The target is a carboxymuconolactone decarboxylase from Mycobacteriaceae. Its binding site is built mostly from helices, with adjoining loops and strands, and mixes hydrophobic side chains with charged groups and exposed backbone.

Target sequence: MSSGDSRRDTLIRLTCGRSLSLPPLAVEVDLIEESTEADRVVAAFAEQFATDVSGIGDNQRKRLLATVGDNAFRTVTTIFIADFVPRVWAGCEALGLGRPGYVSVVEWNHESDPVDALLNGFAPAVARLRSLDPVTAEIVRLRGAAQHHCRLCKSLRDRDALDSGGSEDMYGQIEDYESAENLTEAQKSALRYVDALIWSPASIGVEVAAGVRHHFSEKQAFELTLDVMRNACNKIAVSLGADAPRVASGTDRYSIGDDGQPVYADIA

The binder is a nanobody (VHH) of 116 residues, with three variable loops, CDR1 to CDR3, on a supporting framework.

Starting design: QLQLVESGGGLVQAGGSMRLSCAASGSFISFFMGWHRQAPGKQRELVAAISDDSTYVDDSVKGRFTISRDNTKNTVYLQMNSLKVEDTAVYYCARIRVFFGLDEYWGQGTQVTVSS

Predicted structure:
Amino acid sequence: MSSGDSRRDTLIRLTCGRSLSLPPLAVEVDLIEESTEADRVVAAFAEQFATDVSGIGDNQRKRLLATVGDNAFRTVTTIFIADFVPRVWAGCEALGLGRPGYVSVVEWNHESDPVDALLNGFAPAVARLRSLDPVTAEIVRLRGAAQHHCRLCKSLRDRDALDSGGSEDMYGQIEDYESAENLTEAQKSALRYVDALIWSPASIGVEVAAGVRHHFSEKQAFELTLDVMRNACNKIAVSLGADAPRVASGTDRYSIGDDGQPVYADIA
Amino acid sequence: QLQLVESGGGLVQAGGSMRLSCAASGSFISFFMGWHRQAPGKQRELVAAISDDSTYVDDSVKGRFTISRDNTKNTVYLQMNSLKVEDTAVYYCARIRVFFGLDEYWGQGTQVTVSS
Repeated sequence: MSSGDSRRDTLIRLTCGRSLSLPPLAVEVDLIEESTEADRVVAAFAEQFATDVSGIGDNQRKRLLATVGDNAFRTVTTIFIADFVPRVWAGCEALGLGRPGYVSVVEWNHESDPVDALLNGFAPAVARLRSLDPVTAEIVRLRGAAQHHCRLCKSLRDRDALDSGGSEDMYGQIEDYESAENLTEAQKSALRYVDALIWSPASIGVEVAAGVRHHFSEKQAFELTLDVMRNACNKIAVSLGADAPRVASGTDRYSIGDDGQPVYADIA
Repeated sequence: QLQLVESGGGLVQAGGSMRLSCAASGSFISFFMGWHRQAPGKQRELVAAISDDSTYVDDSVKGRFTISRDNTKNTVYLQMNSLKVEDTAVYYCARIRVFFGLDEYWGQGTQVTVSS
């Protein structure tokens, strides 16, 4: 995955790894001894993106756009991949899920188009996984939305989850899920893991990992981990200030099409 | 299908003003919208961008160009003042993918010609 500049990709990967306290994605260039102003702008954006995407303000967005111009989406997508692939690896390790041998993912390299690989490859492929029940998947999505402060994500509802027993009463309890009476222990175990991947990926607690392994099969735990990454793709929209709610009030429903892409309902 | 239609281009004398419009056939709330331009023999460049929370204007046109939008009309505007001959280009409106299932869409472009 590449921003189109191998030196900049190296900087992004090292910055994200440092911010997460995790091993970064592999780098091919070891020449980050002299920082340009452009490098400092991109690195600061990547650090804030990885640490807490909701903390990216208007001024920081404007500086990034002034620096990278037409490459903004490619650059922020490269940041997201450098931010979240290490978290997925840490999650898989914590859950004892083994690594590359199970994963049918696009090879991460400097020559590929990161936008196509993420949005047309990875995200639709994960959306087609069916090991998790729709309600658990939606609860996981909504927790991530809350943690990243994604207004767009919070305004959406998965139709299959609603049809399978999800409800606004249940979803209203996600904020304080440890006290929730409408969430199962399996669901609470999943949410503790979501929080760990988002906020403490370098130190996923033994009890958090044990809870996931107790309630979920290996296949389900792997899907859960990939879902956290798929749902976090919306950090890109949050970082660019492009996450306004779909509707002025209430929620909008969507489904996942056969190609793994969302299909939005018309607003009557 | 989402369609983006630019209008407002044409011939203008240096120092003059022009307003480009980009009308969308559907909502673009929750999108990152951009105005781009391509002069003859040059690469396309981002001129201005607008999202739900932010606007950006390139340094080469800062103080002269303003981007805005009207969500009730699903339209993005580029107000261009104090036009210079070097602003001559085809101007494209684009919607940039920021979420799953949202493709990159480009308008057909509108010519802006600034005469001295």

Residues are numbered sequentially along each chain, not by an antibody scheme. All structures and effects on binding described here are computed, not measured in a laboratory. Every mutation is in the binder, and each variant is built on and compared with the reference, the best design so far.

## Variant 1: positions 30 and 101

Should Ser30Arg+Gly101Glu be a worry for binding, or not?

Prediction: It should; binding is expected to worsen greatly. In the reference, Ser30 in CDR1 rests against target Leu152 and hydrogen-bonds to the backbone of target Ala244, while the backbone of Gly101 in CDR3 bonds to target Gln261. The variant cannot be placed reliably on the target. Long, charged side chains may not fit where these small residues sit, but neither mutation can be blamed alone. The starting design remains the reference.

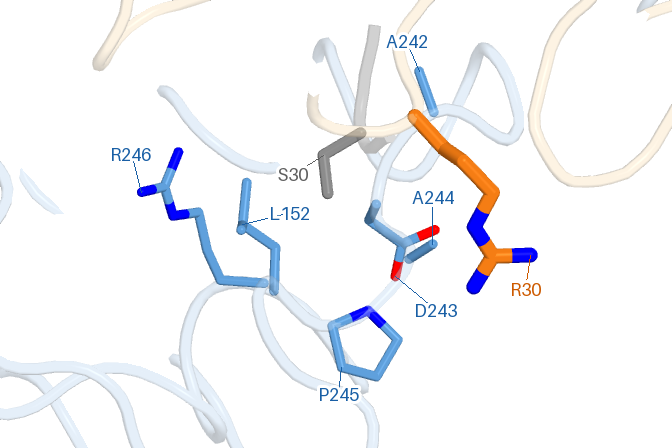
Ser30Arg laid onto the reference pose, with the old side chain gray, the new one orange, and target residues including Leu152, Ala244 and Arg246 blue. Throughout, dashed lines are the polar contacts of just the one model drawn; some don't hold up in repeat predictions, and the text doesn't count them.

## Variant 2: positions 32 and 54

Is Phe32Met+Ser54His predicted to strengthen or weaken binding?

Prediction: To weaken it greatly. Phe32 in CDR1 originally lies against target Leu65, and Ser54 in CDR2 hydrogen-bonds to target Asp58 and Arg61. With a flexible chain replacing the phenyl ring and an imidazole replacing the small hydroxyl, no dependable pose emerges. Either change could be responsible, and both are dropped.

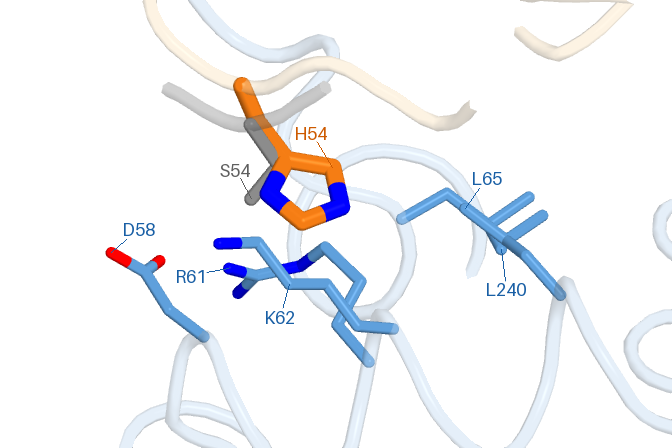
Ser54His with target Asp58, Arg61, Lys62, Leu65 and Leu240.

## Variant 3: position 53

Does Asp53Val affect how the nanobody binds?

Prediction: It seems to; modelled binding weakens. Asp53 in CDR2 forms a salt bridge with target Arg151 and a backbone hydrogen bond with target Gly241. Valine still touches that glycine but makes neither bond. Binder Asp52 takes over the salt bridge, while losing its own hydrogen bonds to target Gly241 and Ala244. Aspartate at 53 therefore appears useful despite the like charge of target Asp243 nearby, and it stays.

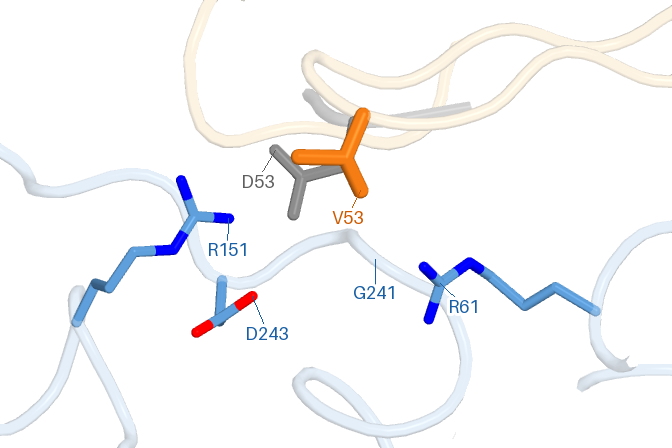
Asp53Val with target Arg61, Arg151, Gly241 and Asp243.

## Variant 4: position 55

Does Thr55Ile make a better, worse or equivalent binder?

Prediction: A worse binder. Both side chains at this CDR2 position only graze target Lys62. However, the pose shifts, separating binder Leu46 from target Asp70 and binder Arg97 from target Leu119. The larger, more hydrophobic isoleucine may change how the nanobody seats, though its own contacts do not show how. The reference is unchanged.

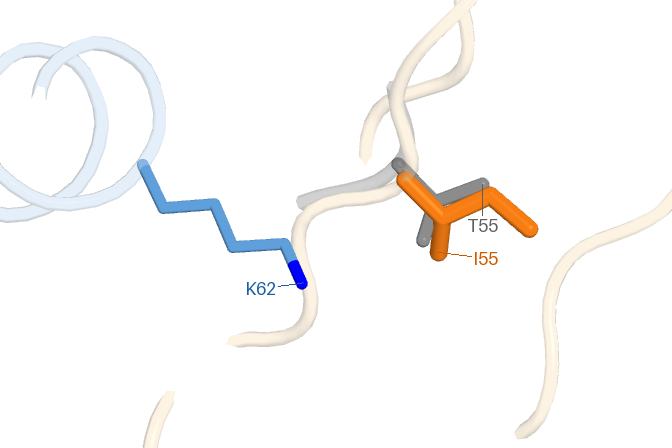
Thr55Ile with target Lys62.

## Variant 5: position 54

What happens to binding in the Ser54Asn variant?

Prediction: It likely falls steeply. The serine hydroxyl bonds to target Asp58 and Arg61, whereas the asparagine variant has no trustworthy pose. Asparagine can also donate and accept hydrogen bonds, so size and geometry probably matter here beyond polarity alone. That reading also fits the histidine in variant 2. Serine is retained.

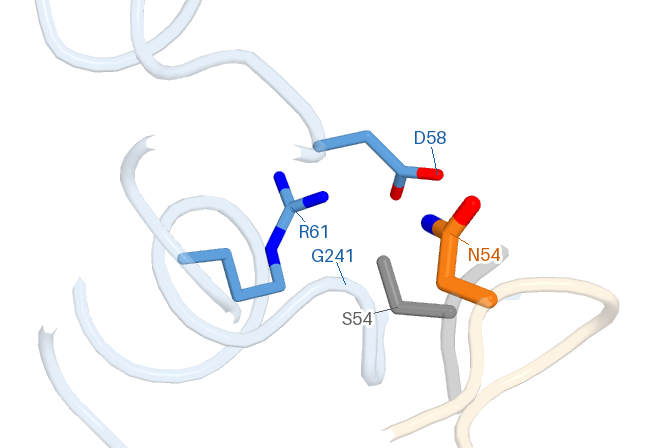
Ser54Asn with target Asp58, Arg61 and Gly241.

## Variant 6: position 100

Could Phe100Leu weaken the interaction with the target?

Prediction: Unlikely; it should strengthen it. Phe100 in CDR3 contacts target Arg230, Cys233 and Pro262, and leucine keeps only Arg230 of these. Elsewhere, binder Ile29 now meets target Arg246 and binder Phe32 reaches target Leu240, although binder Leu46 loses its packing against target Asp70. A smaller hydrophobic residue may let CDR1 settle more closely. This variant becomes the reference.

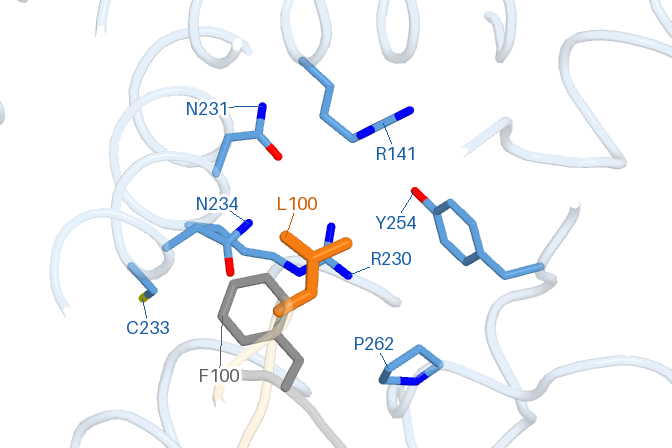
Phe100Leu among target residues including Arg230, Cys233, Asn234 and Pro262.

## Variant 7: positions 56 and 98

Is Tyr56Asp+Val98His safe for binding, or cause for concern?

Prediction: Cause for concern; computed binding is far worse. Tyr56 in CDR2 covers target Leu65 and Ala66, and Val98 in CDR3 leans on target Phe73. The variant finds no convincing pose. Burying charged or polar groups against such surfaces costs them their water with little in return, a plausible explanation, although the two effects cannot be separated. Neither mutation is kept.

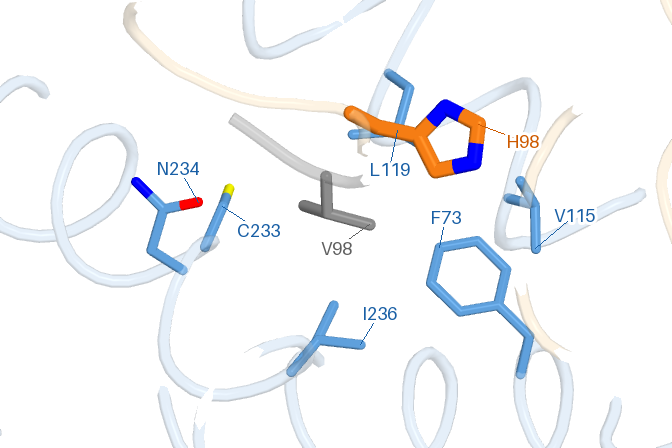
Val98His among target residues including Phe73, Val115, Leu119 and Ile236.

## Variant 8: position 56

Is Tyr56Lys expected to strengthen or weaken binding?

Prediction: To weaken it greatly. Replacing the ring that lies on target Leu65 and Ala66 is by itself enough to leave the pose uncertain. Variants with either charge at position 56 have now fared badly, suggesting that this helical patch prefers a broad, uncharged partner. The reference keeps its tyrosine.

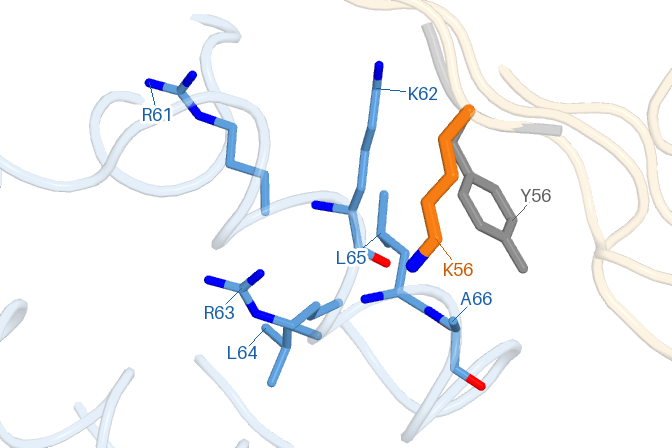
Tyr56Lys laid onto the reference pose, with target residues Arg61 through Ala66.

## Variant 9: position 31

Does Phe31Arg make a difference to binding?

Prediction: It does not appear to. Phe31 in CDR1 only brushes target Ala242. Arginine packs against that residue and hydrogen-bonds to the backbone of target Ala244 and Pro245. Binder His36 and Leu102 also gain packing with target Asp70 and Ile236, respectively, while binder Ile29 leaves target Arg246. The cost of ordering and desolvating arginine may cancel the gains, so extra contacts need not mean stronger predicted binding. The mutation is not carried forward.

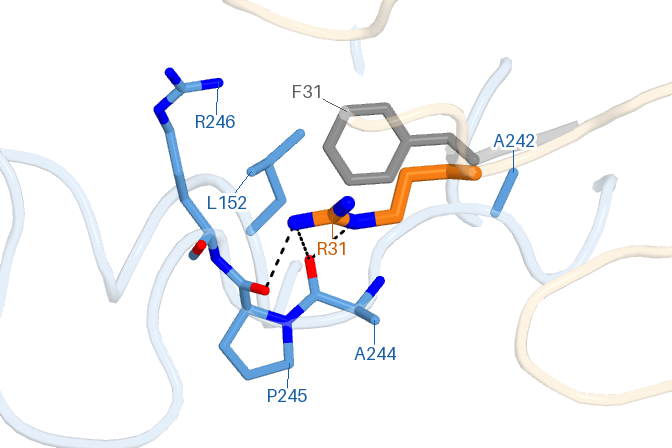
Phe31Arg with target Leu152, Ala242, Ala244, Pro245 and Arg246.

## Variant 10: position 57

How does Val57Glu rate: better, worse or equivalent?

Prediction: A far better binder. Neither valine nor glutamate at this CDR2 position holds a consistent contact with the target, so the contacts do not explain the result. An effect on loop conformation or overall charge is possible but speculative. Val57Glu joins Phe100Leu in the reference.

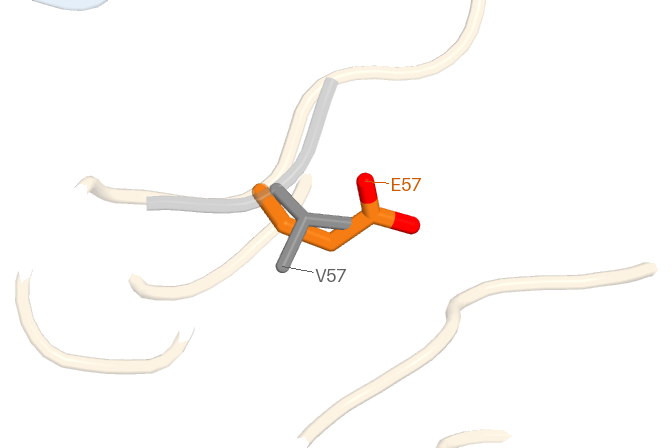
Val57Glu, with no target residue close enough to be drawn.

## Variant 11: positions 98 and 101

What becomes of binding with Val98Asp+Gly101Lys?

Prediction: It likely drops sharply. In the current reference, Val98 nestles against target Phe73 and Ala237 and shares a backbone hydrogen bond with the latter. Aspartate instead forms a salt bridge with target Arg246. Lys101 presses on target Gln261 and Pro262, which glycine only skims. Binder Leu102 gains target Phe73 and Val115, but binder Ile29 loses target Leu152 and Tyr264. The new contacts may not repay the lost hydrophobic packing, though either mutation could drive the decline. Both are discarded.

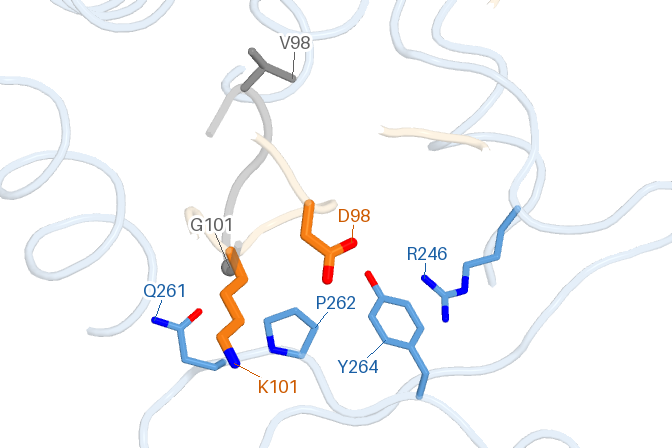
Val98Asp+Gly101Lys, with the old binder laid onto the new pose beside target Arg246, Gln261, Pro262 and Tyr264.

## Variant 12: position 55

Could Thr55Ala loosen the hold on the target?

Prediction: Unlikely; binding should stay similar. Alanine, like threonine, scarcely reaches target Lys62. Read alongside Thr55Ile, this suggests that the threonine hydroxyl contributes little and that trimming the side chain is tolerated better than enlarging it. The reference stays as it is.

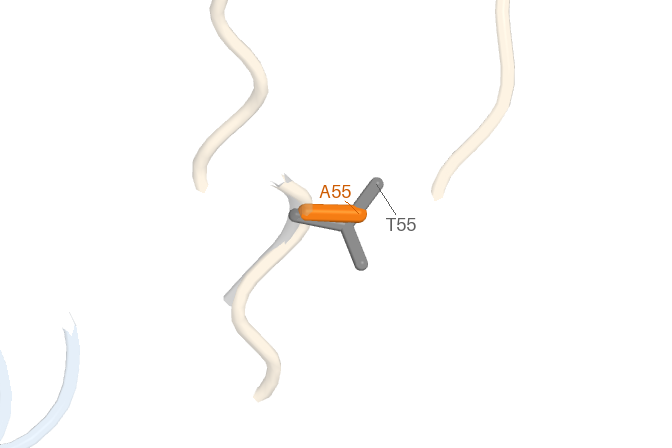
Thr55Ala, with no target residue near enough to be shown.

## Variant 13: position 53

Is Asp53Tyr harmless to binding, or something to worry about?

Prediction: Something to worry about; binding is expected to be far weaker. Tyrosine lies against target Arg61, Arg151 and Gly241 and hydrogen-bonds to Arg151, but the salt bridge and the backbone bond to Gly241 disappear. Binder Ile29 also loses target Leu152 and Tyr264, and binder Ser30 loses its bond to target Ala242. As with valine, a neutral residue seems a poor substitute for the carboxylate, and the added bulk may deepen the loss. Asp53 is kept.

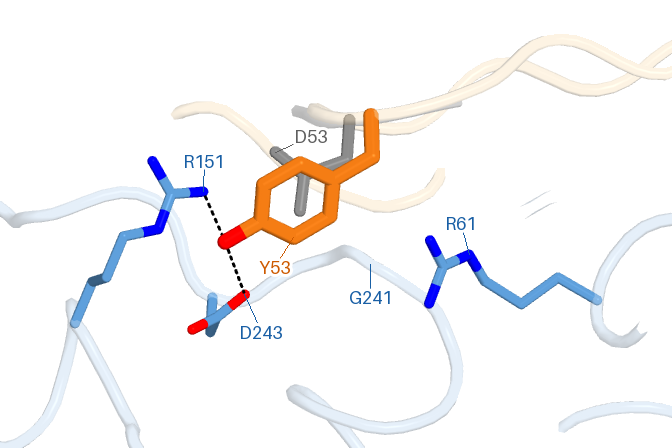
Asp53Tyr with target Arg61, Arg151, Gly241 and Asp243.

## Variant 14: positions 31 and 97

Is Phe31Tyr+Arg97Tyr predicted to strengthen or weaken binding?

Prediction: To strengthen it. Tyr31, like phenylalanine, makes only glancing contact with target Ala242. Arg97 in CDR3 lies along target Phe73 and Leu119 and bonds to target Asn120. In a shifted pose, Tyr97 instead packs against target Leu152 and Tyr264 and hydrogen-bonds to target Arg246 and Tyr264.

Binder Ile29 gives up target Leu152 and Tyr264, while binder Ser30 gains that leucine and moves its hydrogen bond from target Ala242 to Ala244. Binder Arg44 adds packing against target Asp70. A ring bearing a hydroxyl plausibly suits the mixed surface that Tyr97 meets, but neither mutation is tested alone, so the credit belongs to the pair. Both are kept.

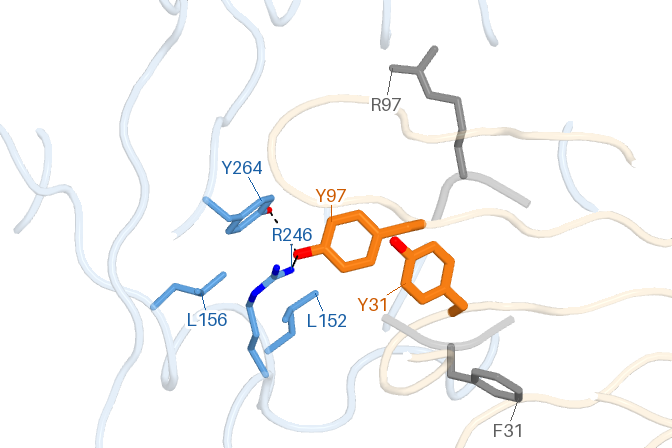
Phe31Tyr+Arg97Tyr, with the old binder laid onto the new pose beside target Leu152, Leu156, Arg246 and Tyr264.

## What the predictions favor

The best design overall is Phe31Tyr+Val57Glu+Arg97Tyr+Phe100Leu. It has a confidently modelled interface and is predicted to bind far better than the start.

Final design: QLQLVESGGGLVQAGGSMRLSCAASGSFISYFMGWHRQAPGKQRELVAAISDDSTYEDDSVKGRFTISRDNTKNTVYLQMNSLKVEDTAVYYCARIYVFLGLDEYWGQGTQVTVSS

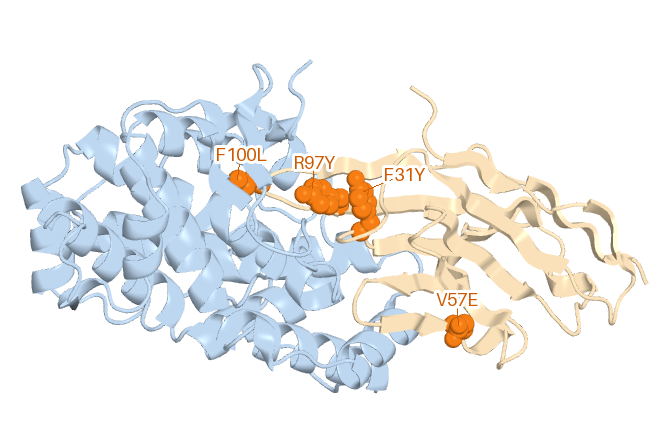
The whole final complex, with the target pale blue, the binder pale orange, and side chains that differ from the start as orange spheres.

In CDR2, the predictions favor short polar side chains. Binder Ser51 and Asp52 bond to the backbone of the target loop around Gly241, Asp53 supplies a negative charge for target Arg151, and Ser54 offers a small hydroxyl to target Asp58 and Arg61. The aromatic binder residues Tyr56 and Phe32 cover target Leu65, while framework His36 and Arg44 hold target Asp70. Glutamate is strongly favored at binder position 57, for reasons the contacts leave open.

In CDR3, they favor mostly hydrophobic residues. Binder Ile96, Val98 and Leu102 gather around target Phe73, and binder Phe99 fits among target residues including Leu152, Leu156 and Tyr254. Leucine is preferred to phenylalanine at binder position 100, beside target Arg230, and binder Tyr97 is favored together with Tyr31.

The predictions argue against replacing binder Asp53 with a neutral residue, enlarging Ser54 or Thr55, or putting a charge at position 56. Polar or charged replacements at binder positions 30, 98 and 101, and methionine at 32, also look risky, though that evidence comes only from paired mutations.